The target is a polyhydroxyalkanoic acid system protein from Spongiibacter.

Target sequence: MVSTISISQSHAKSEDDVREMLESLAEKLKHEYDVTAQWLSDRELELKRSGIEGRLTMLSGEVKVDLRLGMLMSPFKSKIRDELSRAMAEKLA

Starting antibody Fv, with heavy (HC) and light (LC) chains each numbered sequentially: VH: QVQLVQSGAEVKKPGSSVKVSCKASGYIYKNYFIEWVRQAPGQGLEWMGIILVTREVADYNQRFKGRVTITADESTSTAYMELSSLRSEDTAVYYCARNWDPDDQYNQLWGQGTLVTVSS VL: DIVMTQTPLSLSVTPGQPASISCRSSQSLVKNDDGSGLHWYLQKPGQSPQLLIYEASNRSSGVPDRFSGSGSGTDFTLKISRVEAEDVGVYYCMQRTDESPTFGQGTKLEIK

Computed backbone of the complex, before any changes:
């Protein structure tokens, strides 16, 4: 992995609403990037595909997204970051 | 056996466009990237751009100033590179290369190359 | 653009002897991980390029172990421990970072 994306988004949603948002986001990423997702705990959703390793973390009043990109995915870093930031801002507003 | 087969050689006039195809034959339906690289006669290699085939998201060498467009048709396992506003210095062999990176083990396969000659 | 400079530009080697090719970048290729965005290619006469080494030191599938890569930052080396007739061709280094990839000018390897 050669590039990283880190995004934090504040919110006032309930934990159940945030989990539903994260699952909806994961389904969108599955369709767009062929990512698989699995919950590692109540608060951490793992994302995986060839060339992407990621973690969606539920914190108090905040969601954190961390992605590591492989060499071939790194040219698309800005596009992925912008899409994630926009989706999180829209869904957590 | 998997192969990348490119379209045949072309002779073009300055100011026209060329579209080179790159078809993957064999058993391939996985996530992968197609890159395009060209080589002018007697010269080195020049990177043109890359596409993530399943998303049709591309990134380009800015030296081409928007003259290059890379597309893909997943249903036919074919990628395309179109170069517009051709100049004599665009005369080159154009290569496609298929890349994929399962478990961070980089894999690559090259097409046979397509000669594009630009002359009056 | 990151400029990649290869030395020598031409190399004539007796079969069975070692060969070494140097590649220098105009700026550091260090990433936030442990790898370098430096790759090595061979283009044999009349053929398409083929990947030899990726991320400075990893051999591509099917590449003989007589090929090795090393280096980091701005200075990189490709070594062939014992040159064989099939190694003839032009060797290119290439950087792949967040900027557009660029190649070195090439090193022609010949058998004498």
């Amino acid at each position: 992995m050669v590039s990283t994306i880190s995004i934090s988004q504040s919110h006032a949603k309930s934990e159940d609403d945030v989990r539903e948002m994260l699952e909806s986001l994961a389904e969108k990423l599955k369709h767009e990037y062929d990512v698989t997702a699995q919950w590692l705990s109540d608060r951490e959703l793992e994302l995986k595909r060839s060339g992407i390793e990621g973690r969606l973390t539920m914190l108090s009043g905040e969601v954190k997204v961390d992605l590591r990109l492989g060499m071939l995915m790194s040219p698309f870093k800005s596009k992925i970051r912008d899409e994630l930031s926009r989706a999180m801002a829209e869904k957590l507003a | 056996q998997v192969q990348l087969v490119q379209s045949g050689a072309e002779v073009k006039k300055p100011g026209s466009s060329v579209k080179v195809s790159c078809k993957a034959s064999g058993y391939i339906y996985k996530n992968y990237f197609i890159e395009w690289v060209r080589q002018a006669p007697g010269q080195g290699l020049e990177w043109m751009g890359i596409i993530l085939v399943t998303r049709e998201v591309a990134d380009y060498n800015q030296r081409f100033k928007g003259r290059v467009t890379i597309t893909a048709d997943e249903s036919t396992s074919t990628a395309y590179m179109e170069l517009s506003s051709l100049r004599s210095e665009d005369t080159a062999v154009y290569y496609c290369a298929r890349n994929w990176d399962p478990d961070d083990q980089y894999n690559q396969l090259w097409g046979q190359g397509t000669l594009v000659t630009v002359s009056s | 653009d990151i400029v990649m400079t290869q030395t020598p530009l031409s190399l004539s080697v007796t079969p069975g002897q070692p060969a070494s090719i140097s590649c220098r970048s105009s700026q550091s290729l260090v990433k936030n991980d442990d790898g370098s965005g430096l790759h090595w290619y061979l283009q044999k006469p009349g053929q398409s390029p083929q990947l030899l080494i990726y991320e400075a030191s990893n051999r591509s599938s099917g590449v003989p172990d007589r090929f090795s890569g090393s280096g980091s930052g701005t200075d990189f080396t490709l070594k062939i421990s014992r040159v064989e007739a099939e190694d003839v061709g032009v060797y290119y280094c290439m950087q792949r970072t967040d900027e557009s990839p660029t190649f070195g000018q090439g090193t022609k390897l010949e058998i004498k």

All structures and binding effects here are computed rather than measured, so they may be mistaken.

The first mutant, HC T54I, has higher predicted affinity than the starting design. In CDR-H2, Thr54 has no steady partner, while isoleucine grazes the target's His31, Glu32 and Asp34. The pose shifts, with LC Arg96 replacing HC Tyr106 against target Leu72, so the benefit may owe as much to repositioning as to the larger side chain. This mutant becomes the baseline.

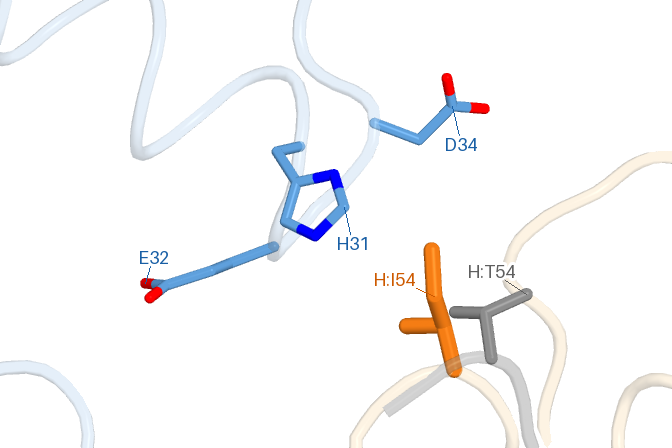
HC T54I beside target His31, Glu32 and Asp34, with the old side chain gray, the new one orange and target residues blue. Only one of the repeated predictions is pictured each time, with dashes for its possible hydrogen bonds; the text goes by what most predictions agree on, which may be fewer bonds.

HC N31Y+F33W is far less likely to bind, by the model. In CDR-H1, Tyr31 hydrogen-bonds to target Asp34 but gives up asparagine's bonds to target Arg49. HC Phe33 rests on a hydrophobic target patch of Leu72, Met73 and Phe76, and tryptophan trades Met73 for Pro75 as the pose moves. The bigger rings may fit poorly, though neither can be blamed alone.

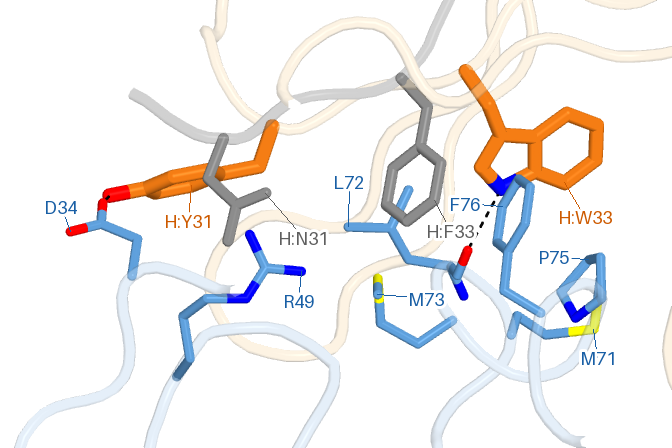
HC N31Y+F33W with target Asp34, Arg49, Leu72, Met73, Pro75 and Phe76.

With HC R55L, predicted affinity is much lower. Arg55 in CDR-H2 lies against the target's Glu32 and Tyr33, hydrogen-bonds to that tyrosine and forms a salt bridge with target Glu83. Leucine keeps only the packing on Tyr33. Losing the polar interactions probably outweighs any relief from removing a positive charge near target Lys79.

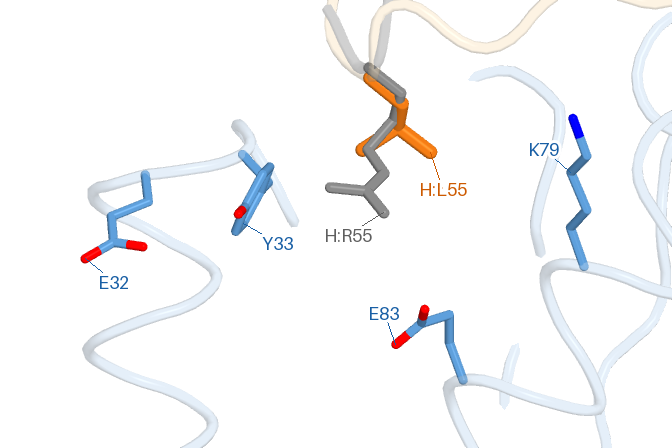
HC R55L among target Glu32, Tyr33, Lys79 and Glu83.

HC E35R makes the antibody far less likely to bind, by the model. Glu35 in CDR-H1 only brushes target Leu72, and the arginine mutant yields no reliable pose to interpret. A longer, oppositely charged side chain might disturb the support beneath the antibody's loops.

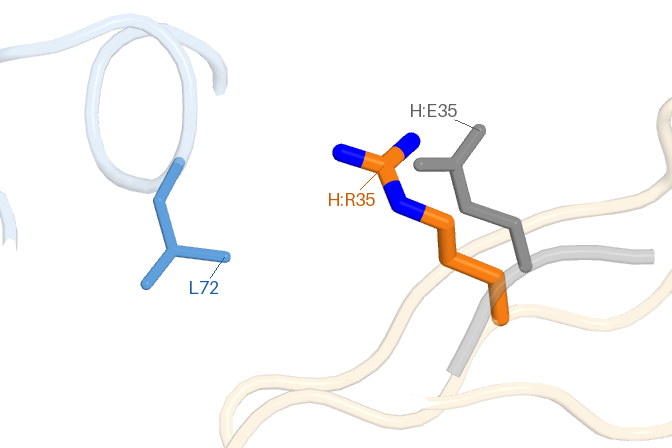
HC E35R near target Leu72.

Predicted affinity is lower for HC F33N. Asparagine hydrogen-bonds to the backbone of target Leu72 and still meets Phe76, but loses the ring's packing on Leu72 and Met73. The pose shifts, and HC Arg55 parts from target Glu83. A small polar group seems a poor cover for this greasy surface.

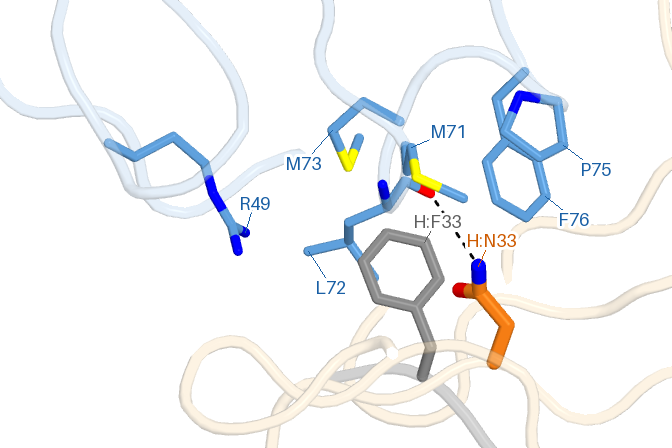
HC F33N facing target Leu72, Met73 and Phe76.

At the same position, HC F33M gives much lower predicted affinity. Methionine touches the same three target residues as phenylalanine, although the pose moves and HC Asn99 loses its hold on target Leu72. These contacts hardly explain so large a drop, but the patch may need the shape of a flat, rigid ring as well as hydrophobicity.

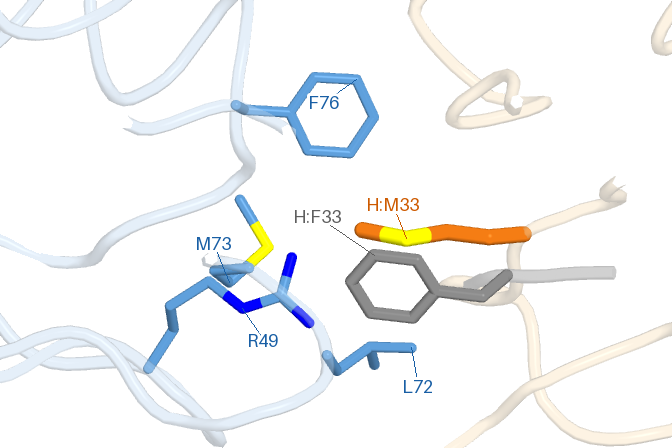
HC F33M against target Leu72, Met73 and Phe76.

The model finds HC R55D far less likely to bind. Aspartate makes a salt bridge with target Arg49, but all of arginine's contacts with target Glu32, Tyr33 and Glu83 disappear. Together with the leucine result, this suggests that the acidic neighborhood suits a long, positive side chain.

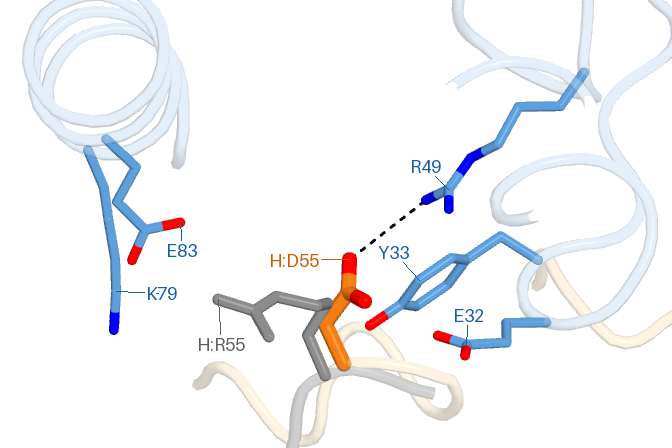
HC R55D with target Glu32, Tyr33, Arg49, Lys79 and Glu83.

For HC F33W + LC L29H, predicted affinity is far lower. The mutant has no dependable pose, so its contacts are unknown. LC Leu29 in CDR-L1 has no steady target contact in the baseline but may support its loop, while HC Phe33 covers the hydrophobic patch. Both mutants carrying HC Trp33 fare badly, though neither isolates it.

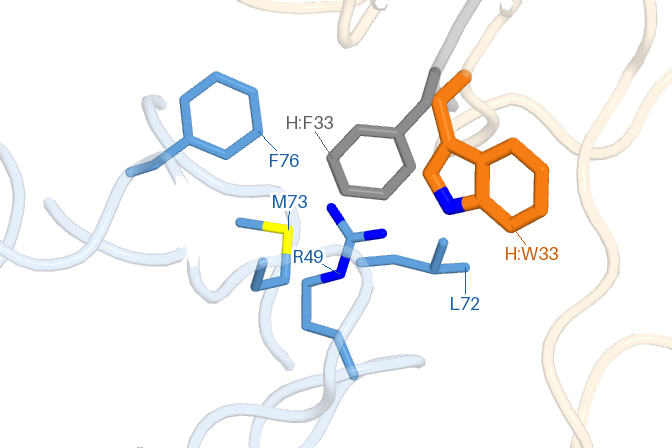
HC F33W with target Arg49, Leu72, Met73 and Phe76.

HC P102N leaves predicted affinity about the same. Pro102 in CDR-H3 leans on target Ser50, and asparagine lets it go. Meanwhile HC Tyr106 gains packing on target Met71 and Leu72, and LC His39 on Met71. The gains may offset the loss, and the substitution is not kept.

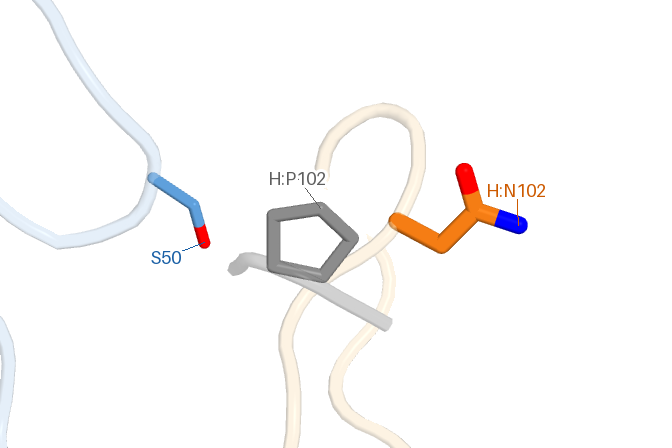
HC P102N next to target Ser50.

HC N31L is about as likely to bind as the baseline, by the model. Leucine stays against target Arg49 but loses asparagine's hydrogen bonds to it and the contact with target Asp34. Those bonds may be worth little overall, as is common where water can supply alternatives. Asn31 stays.

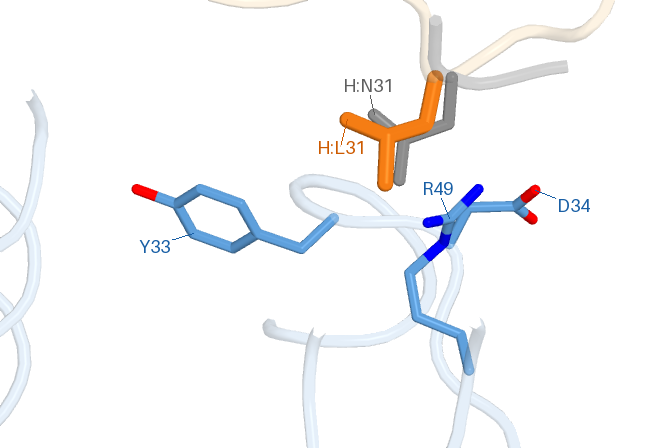
HC N31L near target Tyr33, Asp34 and Arg49.

Predicted affinity is essentially unchanged by LC S36M. Serine in CDR-L1 only skims target Met1, and methionine finds no lasting partner. The extra hydrophobic surface apparently has nothing to cover, and the baseline stands.

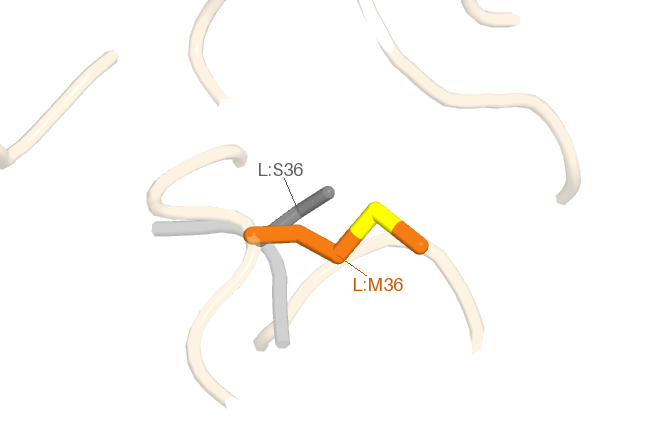
LC S36M, with no target residue close enough to draw.

HC N99T + LC D34G has higher predicted affinity. Thr99 in CDR-H3 sits against target Leu72 as asparagine did, while Gly34 in CDR-L1 drops aspartate's faint contacts with target Met1 and Val2. Nearby, LC Lys31 reaches target Met71 and LC Asn32 hydrogen-bonds to the backbone of target Val2. Glycine may let the loop settle, or threonine's methyl group may suit the leucine. Their effects cannot be separated, and both enter the baseline.

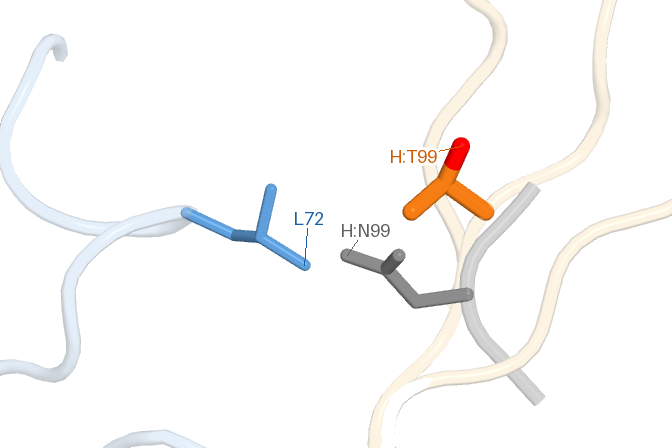
HC N99T against target Leu72.

With HC N31F, predicted affinity holds roughly steady. The ring spreads over target Tyr33, Asp34, Arg49 and Met73, but forfeits the hydrogen bonds that asparagine makes to Asp34 and Arg49 in this baseline. It looks like an even exchange of polar bonds for packing, and it is not carried forward.

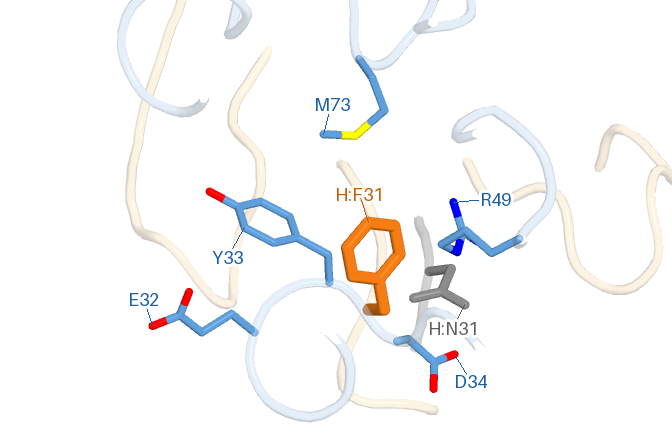
HC N31F among target Tyr33, Asp34, Arg49 and Met73.

LC P101W is more likely to bind, by the model. Proline in CDR-L3 makes no steady contact, whereas tryptophan reaches target Leu72 and Pro75. Packing rearranges around it: HC Ile50 and LC His39 gain contacts with the hydrophobic patch, while LC Lys31 and Arg96 lose some. The large ring probably buries nonpolar surface that proline could not reach, and it joins the baseline.

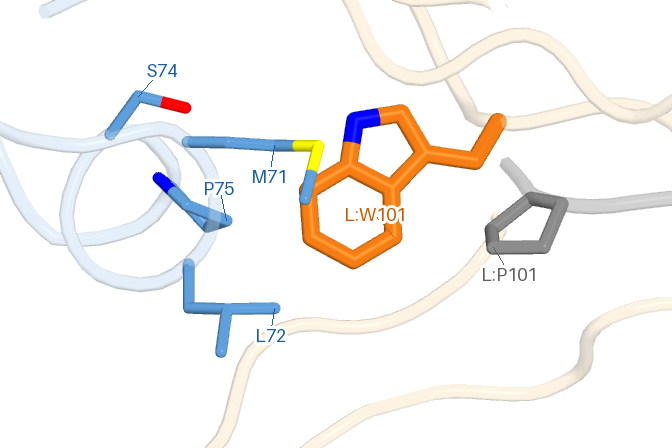
LC P101W beside target Met71, Leu72, Ser74 and Pro75.

LC D98L makes little difference to predicted affinity. Asp98 in CDR-L3 hydrogen-bonds to target Ser3, and leucine puts no stable contact in its place. That bond therefore seems dispensable, though the baseline keeps the aspartate.

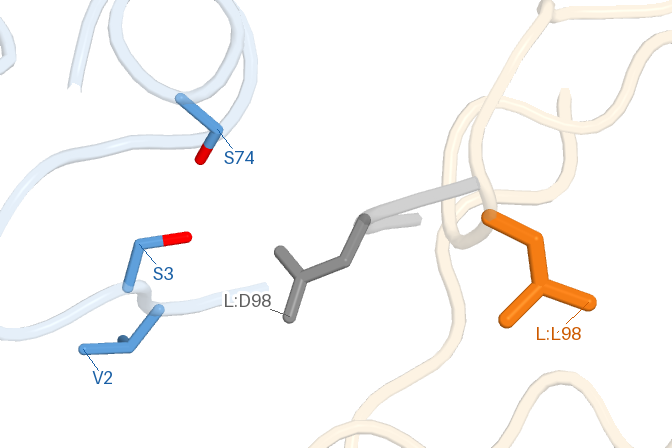
LC D98L near target Val2, Ser3 and Ser74.

Predicted affinity is higher with HC V57Y + LC K31F. Tyr57 in CDR-H2 preserves valine's packing on target Phe76 and Lys79 and adds a hydrogen bond to Glu83. The HC Ala58 backbone now bonds to that lysine, and HC Arg55 no longer sits close to its like charge. In CDR-L1, Phe31 covers target Met71 as well as Val2, which lysine already touched. Either ring could be responsible, and both become part of the baseline.

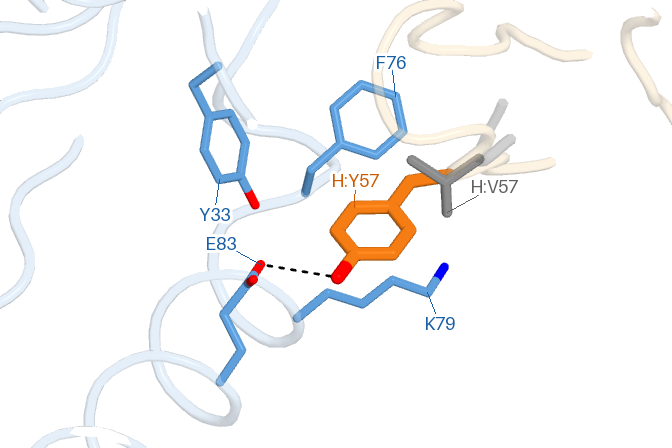
HC V57Y with target Tyr33, Phe76, Lys79 and Glu83.

By the model, LC F31L+W101H is much less likely to bind. Leu31 holds target Val2 but loses Met71, and His101 leaves target Leu72 and only grazes Pro75. HC Tyr106 also comes away from Leu72. The two smaller side chains appear to leave the hydrophobic patch underfilled, though each one's share of the loss is unknown.

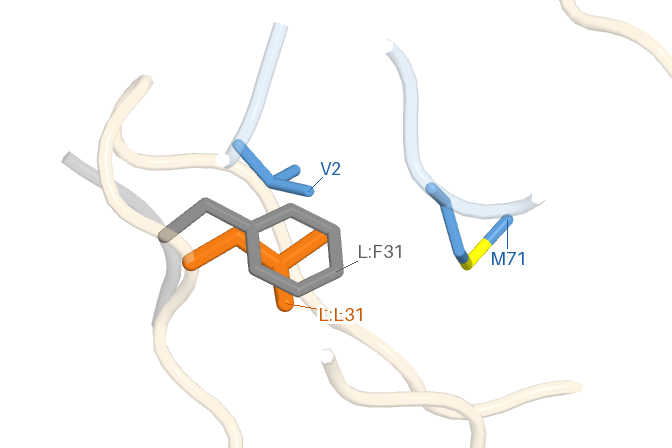
LC F31L beside target Val2 and Met71.

HC Y57R + LC G37I has far lower predicted affinity. Arg57 forms salt bridges with target Glu32 and Glu83 and a hydrogen bond to Tyr33, but abandons Phe76 and Lys79. In CDR-L1, Ile37 presses on target Val2 and Met71, where glycine scarcely met the latter. The pose shifts, and HC Leu52 loses target Met73 and Phe76. Either substitution could drive the move, and the new salt bridges apparently do not repay the lost packing.

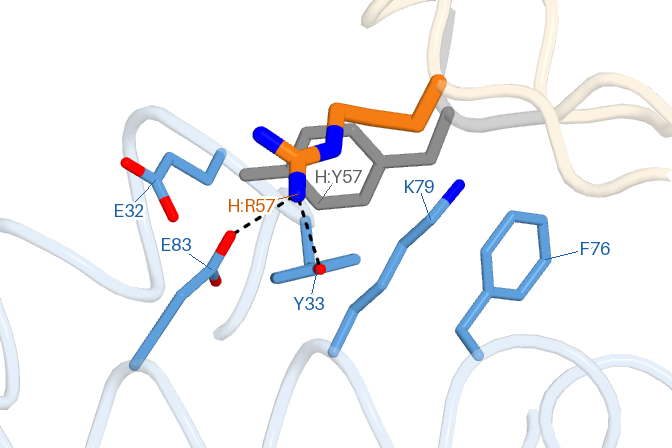
HC Y57R with target Glu32, Tyr33, Phe76, Lys79 and Glu83, the old binder laid onto the new pose.

The best design overall carries HC T54I+V57Y+N99T and LC K31F+D34G+P101W. Its predicted affinity is far higher than the starting design's, and its interface is modelled with confidence.

Final sequences: VH: QVQLVQSGAEVKKPGSSVKVSCKASGYIYKNYFIEWVRQAPGQGLEWMGIILVIREYADYNQRFKGRVTITADESTSTAYMELSSLRSEDTAVYYCARTWDPDDQYNQLWGQGTLVTVSS VL: DIVMTQTPLSLSVTPGQPASISCRSSQSLVFNDGGSGLHWYLQKPGQSPQLLIYEASNRSSGVPDRFSGSGSGTDFTLKISRVEAEDVGVYYCMQRTDESWTFGQGTKLEIK

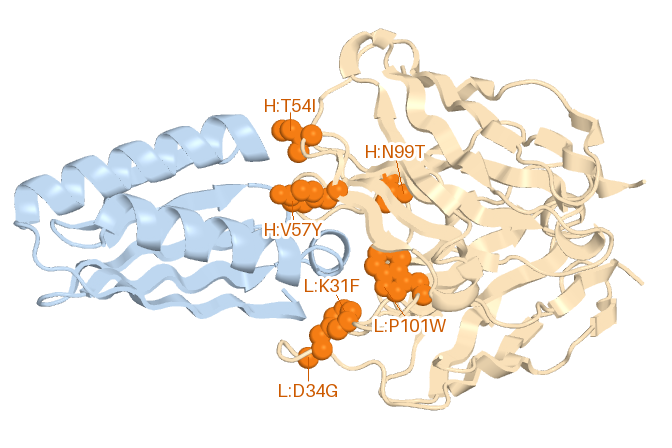
The final complex, with the target pale blue, the binder pale orange and the substituted side chains as orange spheres.

The predictions favor a binder that covers the target's hydrophobic stretch of Met71, Leu72, Met73, Pro75 and Phe76 with well-fitting aromatic rings. HC Phe33 is preferred over both methionine and asparagine, LC Trp101 extends the cover across Leu72 and Pro75, and LC Phe31 spans Val2 and Met71, though its evidence comes from paired substitutions. HC Leu52, Thr99 and Tyr106 complete the packing, with a glycine at LC 34 in the neighboring loop.

Beside that patch, the model favors a CDR-H2 that combines packing with polar bonds: hydrophobic HC Ile54 against target Glu32 and Tyr33, long, positive HC Arg55 paired with target Glu83, and HC Tyr57 bonding to the same glutamate while staying on target Phe76. HC 31 and 102 and LC 36 and 98 tolerate the single substitutions tried there but gain nothing from them.

The predictions argue against replacing HC Phe33 or Arg55, putting arginine at HC 35, or shrinking the two LC rings together. They also discourage judging a design by its new salt bridges or hydrogen bonds when those come at the cost of packing on the hydrophobic patch.